Binder replacements against an archaeal PqqD family protein

The target was a PqqD family protein from a Theionarchaea archaeon, possibly one domain of a longer chain. Its site spanned a group of strands, the neighboring helices and nearby loops, and mixed hydrophobic with charged side chains.

Target sequence: MNLPKVKPEVLIREEPDETYVINMTTGKIFRFNETALKMLEACQEGITENELVERLTDEETDRQVVDEDVRKTLKQFKELGLVDDNG

The starting design was a 92-residue minibinder: SEEARQLSRLLRIGRGSDDRRDILLQMIFSRDKLEEMEENGEKLSPEVRRIIERFIEVLEEKMRENGLEDDPEFRRIIRRIKELFEEIVANN

Predicted complex (target, then binder):
Amino acid sequence: MNLPKVKPEVLIREEPDETYVINMTTGKIFRFNETALKMLEACQEGITENELVERLTDEETDRQVVDEDVRKTLKQFKELGLVDDNG
Amino acid sequence: SEEARQLSRLLRIGRGSDDRRDILLQMIFSRDKLEEMEENGEKLSPEVRRIIERFIEVLEEKMRENGLEDDPEFRRIIRRIKELFEEIVANN
């Protein structure tokens, strides 16, 4: 299943110390860590959810745990208005 | 709250306690983006045009609420944002 798409009003600005994500319609600004940014960038790329889970899974993590975290984070992206609700 | 903890852990959101700093960051990043759009000759859909118009209103409201209307740096940046937006619109 393809990841939801990042909305056109979302501005991503990477700085050396932090990454900032701004929803221009709500006027909210967020500071993303590296993992959250990778997930949002994956939504811009339009890869599949399984491909994202594979990218985030390593020897120290259970794939099922990563899969759940990905689903929770994507739900939060939708609730924060960062991605389209593609169902 | 549990919801706030989830957002902090999964999104790793650093909550800004200084509205002045967050406003300045939003303005600087938006100015830079608009400069890029103007340089590239980007055309605005009606939807994107409305998004930027509303965002400028949001920024001005935040400046008023935080006593920043007369701050020289904020005034200069908001003026530049408006100028860039007008130039982009005229180029459509």

All structures and outcomes here were computed, with predicted complexes judged at their interface, and nothing was measured. Each variant was made from, and compared with, the best design so far, called the reference. Replacements always refer to the binder.

With L11Y+K62I, predicted engagement with the target faded sharply. Leu11, in a binder loop, had packed against the target's Phe32 and Phe77, while Lys62 in helix 3 had hydrogen-bonded to the backbone of target Gly27. Tyrosine adds bulk, and isoleucine's side chain cannot donate that bond. The variant had no reliable pose, and neither replacement could be blamed alone.

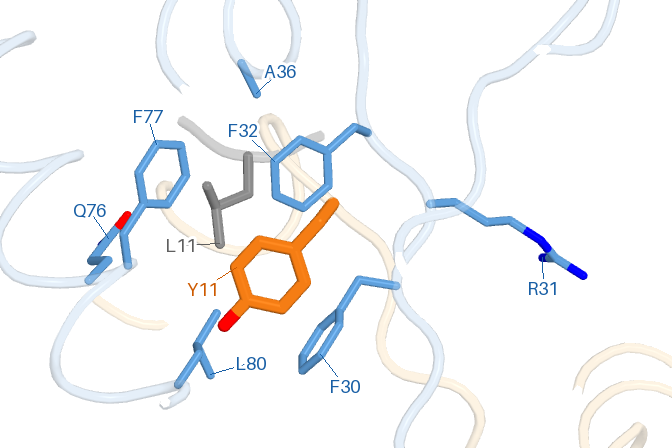
L11Y near target Phe32 and Phe77, with the old side chain gray, the new one orange and target residues blue. These views use one predicted model apiece and draw its polar contacts as dashes; a bond that most other predictions lack is treated as absent in the text.

V58I was predicted to make the binder bind much worse. Val58 in helix 3 had only grazed target Gly27, yet one extra methylene left no dependable pose. Space may have been tight there, but so faint a contact explained little.

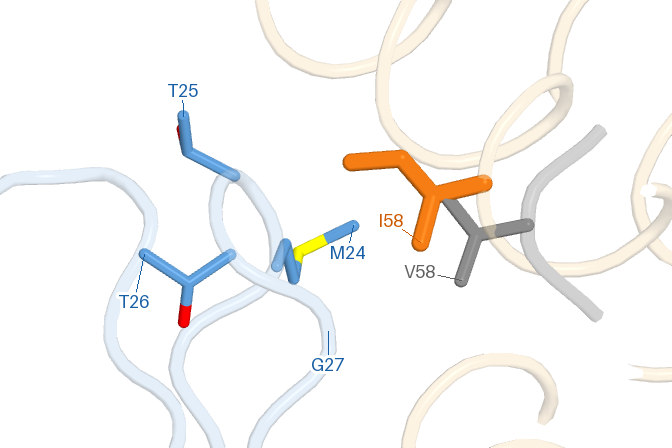
V58I beside target Met24, Thr25, Thr26 and Gly27.

R12L+R54F came out as strongly affinity-lowering in the prediction. The loop residue Arg12 had brushed target Arg31 and Phe32, and Arg54 in helix 3 had no stable target contact. Trading two charges for hydrophobic groups gave no trustworthy pose, for reasons the contacts did not reveal.

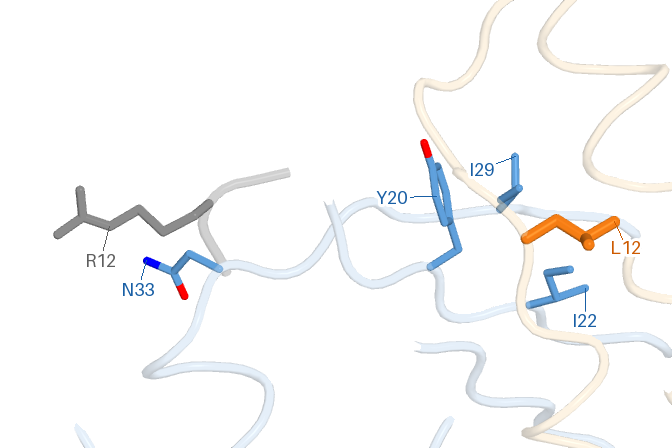
R12L, laid onto the earlier pose, with target Tyr20, Ile22, Ile29 and Asn33.

The computed effect of F55I was highly unfavorable for binding. Phe55 in helix 3 had rested on target Met24, and the variant could not be placed with confidence. Methionine packs well against aromatic rings, and a shorter, branched side chain probably could not supply the same surface.

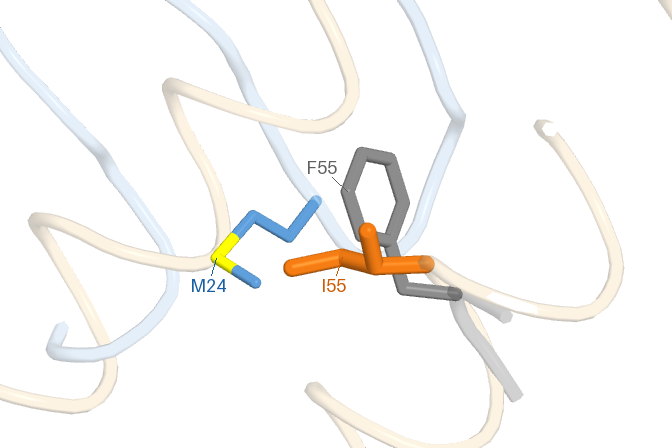
F55I, laid onto the earlier pose, with target Met24.

R15E+E38V improved predicted binding and became the reference. Arg15 in the binder's strand had made no lasting contact, whereas Glu15 lightly touched target Ile29 and Phe30. Position 38 in helix 2 had no steady contact before or after. Binder Ile51 and Arg54 gained packing on target Thr25, while binder Gln26 lost its bond to target Gly27 and its packing on Ile29. A negative charge may have suited a target strand carrying Lys28 and Arg31, but the two replacements were not separated.

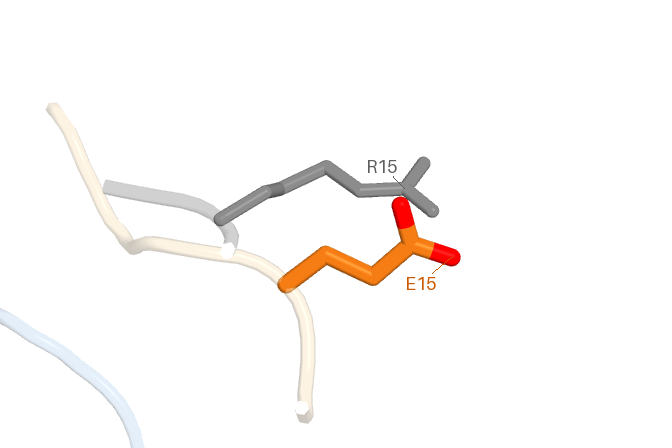
R15E, with the old binder laid onto the new pose and no target residue close enough to draw.

With S17A+E47N, engagement likely remained steady, and the reference was kept. Ala17 gave up the loop serine's faint touch on target Ile29, and Asn47 in helix 3 skimmed target Pro8 as the glutamate had. Binder Glu15 gained a salt bridge to target Lys28, and binder Gly16 and Gln26 bonded to the backbones of target Ile29 and Gly27, respectively. Additional contacts evidently did not guarantee a better prediction.

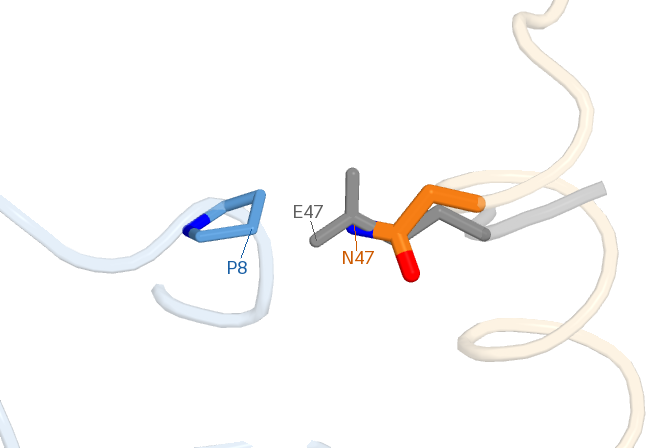
E47N beside target Pro8.

K33Q made the binder a worse one in the prediction and was dropped. Both lysine and glutamine at this helix 2 position packed on target Leu11, so the contacts did not explain the decline. Lysine's longer hydrocarbon stem or its charge may have mattered.

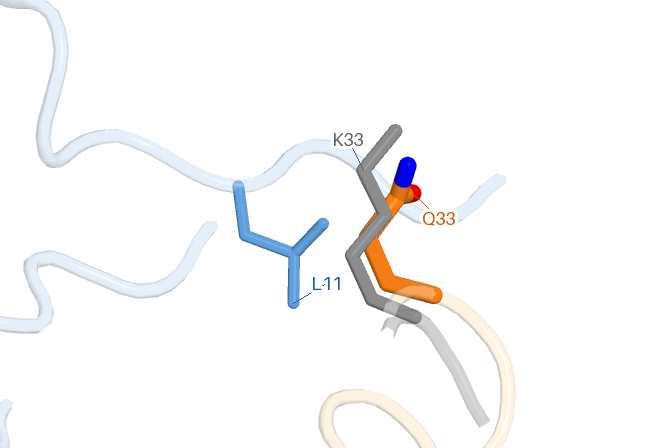
K33Q beside target Leu11.

F29K was predicted to be severely affinity-lowering. Phe29 in helix 2 had lain among the target's Arg13, Glu15, Tyr20 and Ile22, and lysine yielded no credible pose. A flexible, charged chain presumably could not replace a flat ring against these side chains, even with a glutamate nearby.

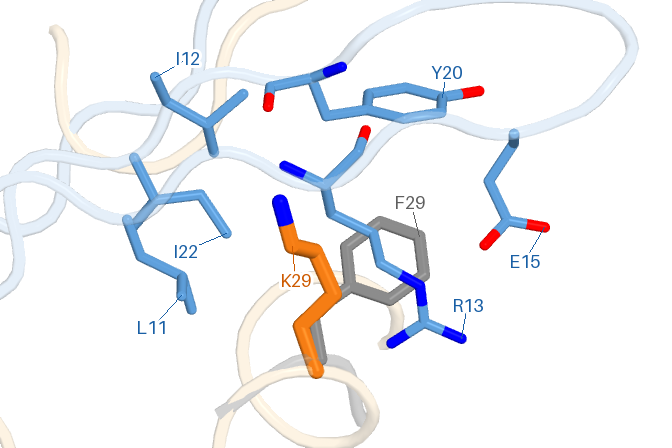
F29K, laid onto the earlier pose, with target Arg13, Glu15, Tyr20 and Ile22.

For F29W, the modelled effect on binding was very unfavorable. Tryptophan kept aromatic character, but no convincing pose emerged to preserve those contacts. Its double ring may have been too large for the space.

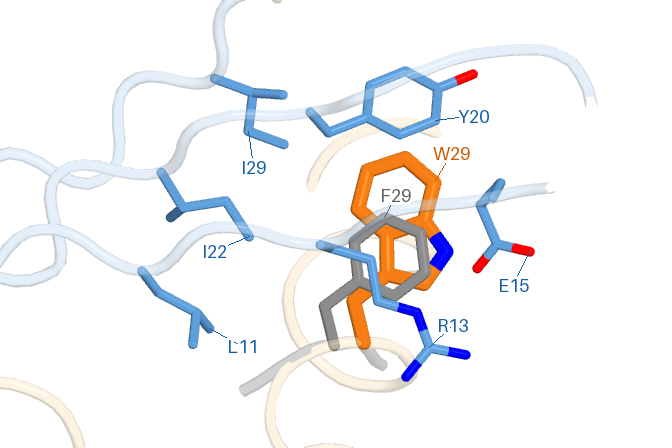
F29W among target Arg13, Glu15, Tyr20 and Ile22.

F29A greatly impaired predicted binding. Alanine removed the ring that had covered target Tyr20 and Ile22, and the pose again became uncertain. Together, these variants suggested that the site needed phenylalanine's particular size and shape.

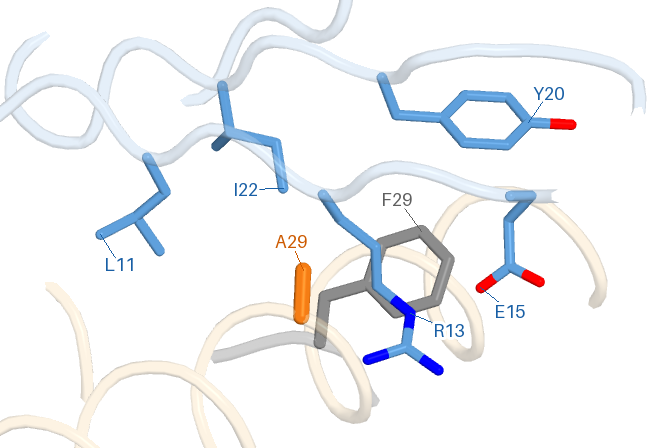
F29A facing target Arg13, Glu15, Tyr20 and Ile22.

With I51A, engagement likely faded. Ile51 in helix 3 had packed on target Pro8, Glu9 and Thr25, while alanine reached only Glu9. Binder Arg54 also lost packing on target Thr25, and binder Gln26 and Lys62 on target Gly27. The smaller side chain probably loosened this flank. Gains elsewhere, including a salt bridge from binder Glu15 to target Lys28, did not compensate.

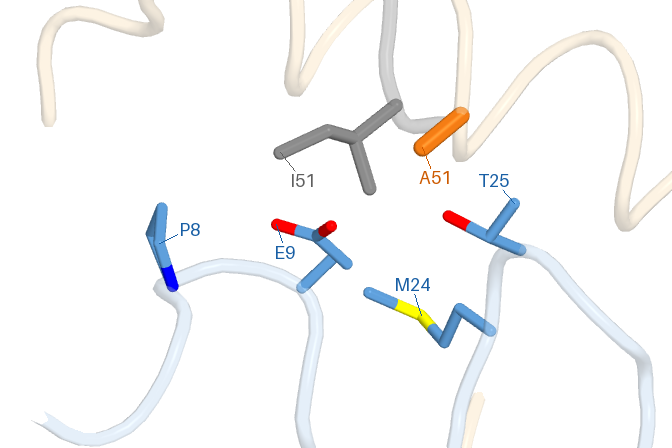
I51A near target Pro8, Glu9, Met24 and Thr25.

G14Y was predicted to make the binder bind better, and it became the reference. Gly14 in the binder's strand had made only glancing contact with target Ile29, Phe30 and Arg31. Tyr14 packed on Arg31 and formed a backbone-to-backbone hydrogen bond with it. Binder Gly16 likewise paired with target Ile29, binder Glu15 formed a salt bridge with target Lys28, and binder Arg12 packed on target Asn33. Tyrosine favors strand geometry more than glycine does, so it plausibly steadied the pairing while giving arginine a ring to lie against.

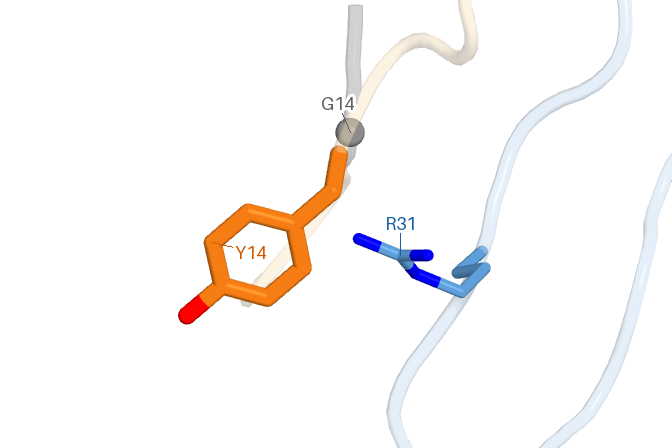
G14Y beside target Arg31.

L7W was computed to be strongly affinity-lowering. Leu7 in helix 1 had packed on target Met39, Leu56, Asp69 and Val70. Tryptophan kept Leu56 and Asp69 and reached Val66, but lost Met39 and Val70. Binder Phe29 also lost contact with target Glu15. The large ring apparently could not settle where leucine had fitted.

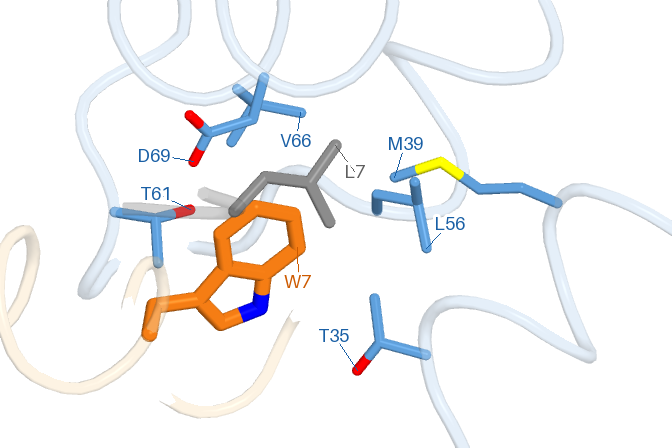
L7W, with the old binder laid onto the new pose, near target Met39, Leu56, Val66 and Asp69.

The predicted effect of R12S+L25A was markedly unfavorable for binding. Ser12 retained arginine's backbone hydrogen bonds and packing with target Asn33. Ala25 in helix 2, however, scarcely reached target Tyr20 and Ile29, which leucine had packed against. Other contacts shifted, with binder Ile13 losing target Leu80. Lost hydrophobic packing at position 25 was the more visible explanation, though it was never tested alone.

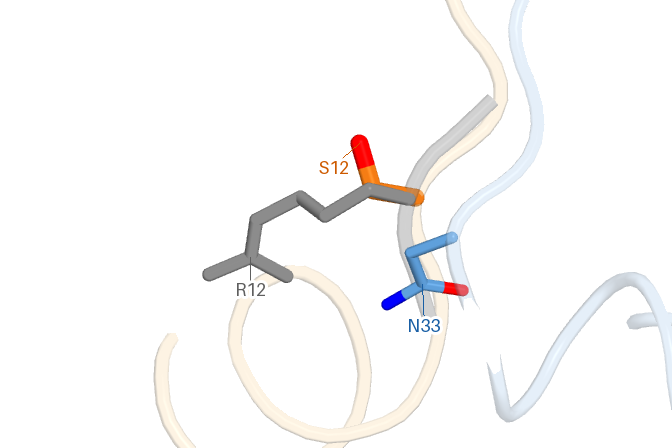
R12S beside target Asn33.

E15K badly impaired modelled binding. Lysine still packed on target Phe30, but the glutamate's salt bridge to target Lys28 disappeared. Since arginine had also been present here in a weaker design, positive charge seemed poorly suited to this position, probably through repulsion from Lys28.

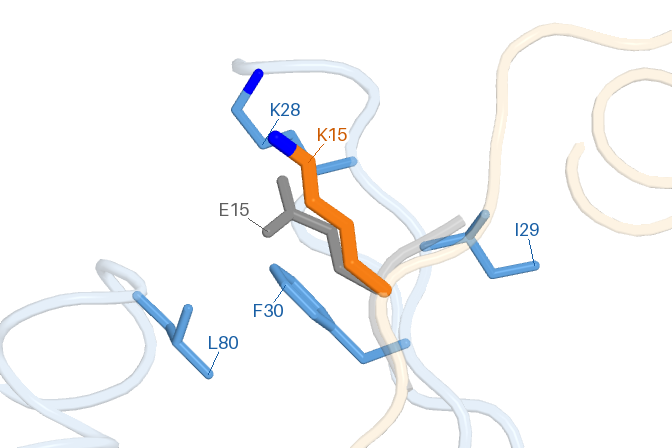
E15K near target Lys28, Ile29, Phe30 and Leu80.

With F55Y, predicted engagement stayed about level, and the reference was unchanged. Tyrosine kept the packing on target Met24 and added Ile22 and Gly27. Meanwhile binder Asp22, Ile51 and Lys62 lost packing on target Ile29, Pro8 and Gly27, respectively. Set beside F55I, this suggested that the ring mattered and a hydroxyl was merely tolerated.

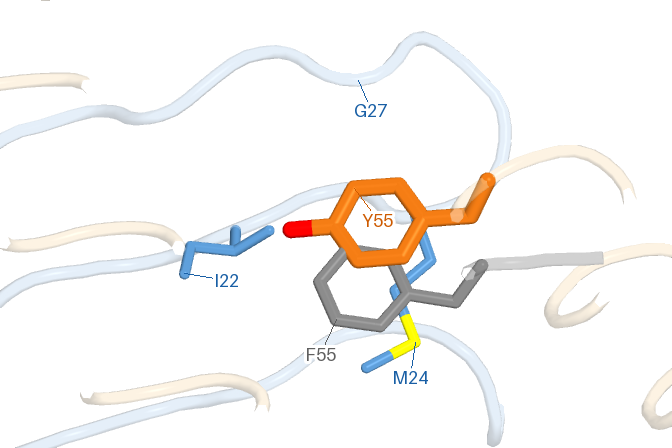
F55Y near target Ile22, Met24 and Gly27.

L11G was predicted to make the binder bind better and was carried forward. Leu11, by then packing on target Ala36 and Thr73, gave way to a glycine whose backbone hydrogen-bonded to target Asp69. In helix 1, binder Gln6 bonded to the backbone of target Glu60, and binder Arg9 gained a backbone bond to target Thr35 and a salt bridge to Asp58. Removing the side chain may have let the loop bend closer to the target, consistent with the poor showing of the earlier pair containing tyrosine here.

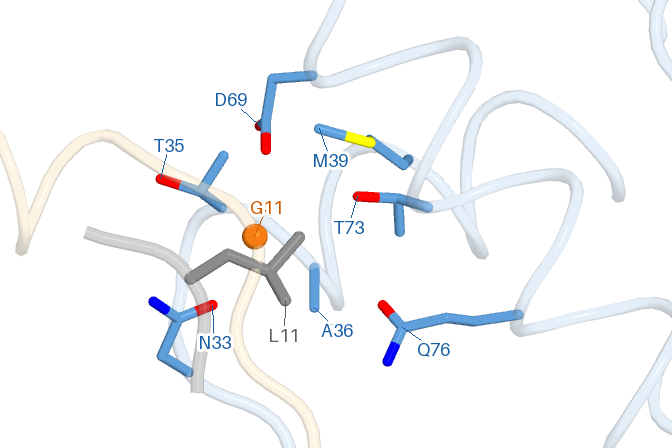
L11G near target Thr35, Ala36, Asp69 and Thr73.

The best design overall carried L11G+G14Y+R15E+E38V. It was predicted to bind far better than the start, with a confidently modelled interface.

Final sequence: SEEARQLSRLGRIYEGSDDRRDILLQMIFSRDKLEEMVENGEKLSPEVRRIIERFIEVLEEKMRENGLEDDPEFRRIIRRIKELFEEIVANN

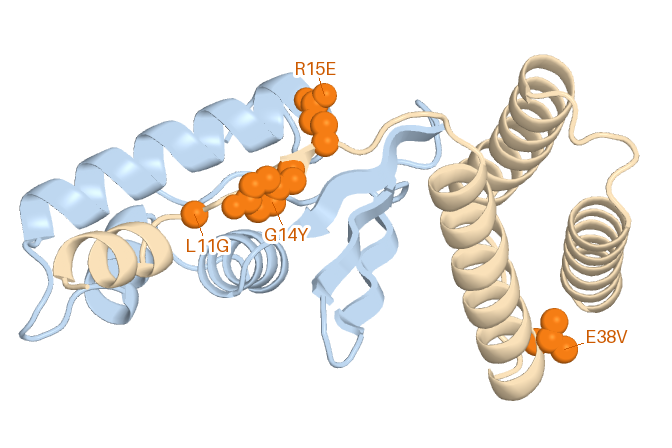
The whole final complex, with the target pale blue, the binder pale orange and side chains that differ from the start as orange spheres.

For this target, the predictions favored a binder whose residues 12 to 16 paired through their backbone with target Asn33, Arg31 and Ile29. Along that stretch, binder Ile13 packed on target Phe30, Phe32, Gln76, Phe77 and Leu80, and binder Tyr14 lay against target Arg31. Position 15 did better with glutamate than lysine, although in the final model binder Asp18 supplied the salt bridge to target Lys28. Glycine was favored at binder position 11, next to a helix whose Arg5 and Arg9 met the target's acidic loop around Asp58 and Glu60.

On the binder's other helices, the predictions favored phenylalanine at 29, lysine at 33, a sizeable hydrophobic side chain at 51, an aromatic ring at 55 and probably leucine at 25. They argued against extra bulk at 7, 29 and 58, trimming 29 or 51 to alanine, and positive charge at 15 or 29.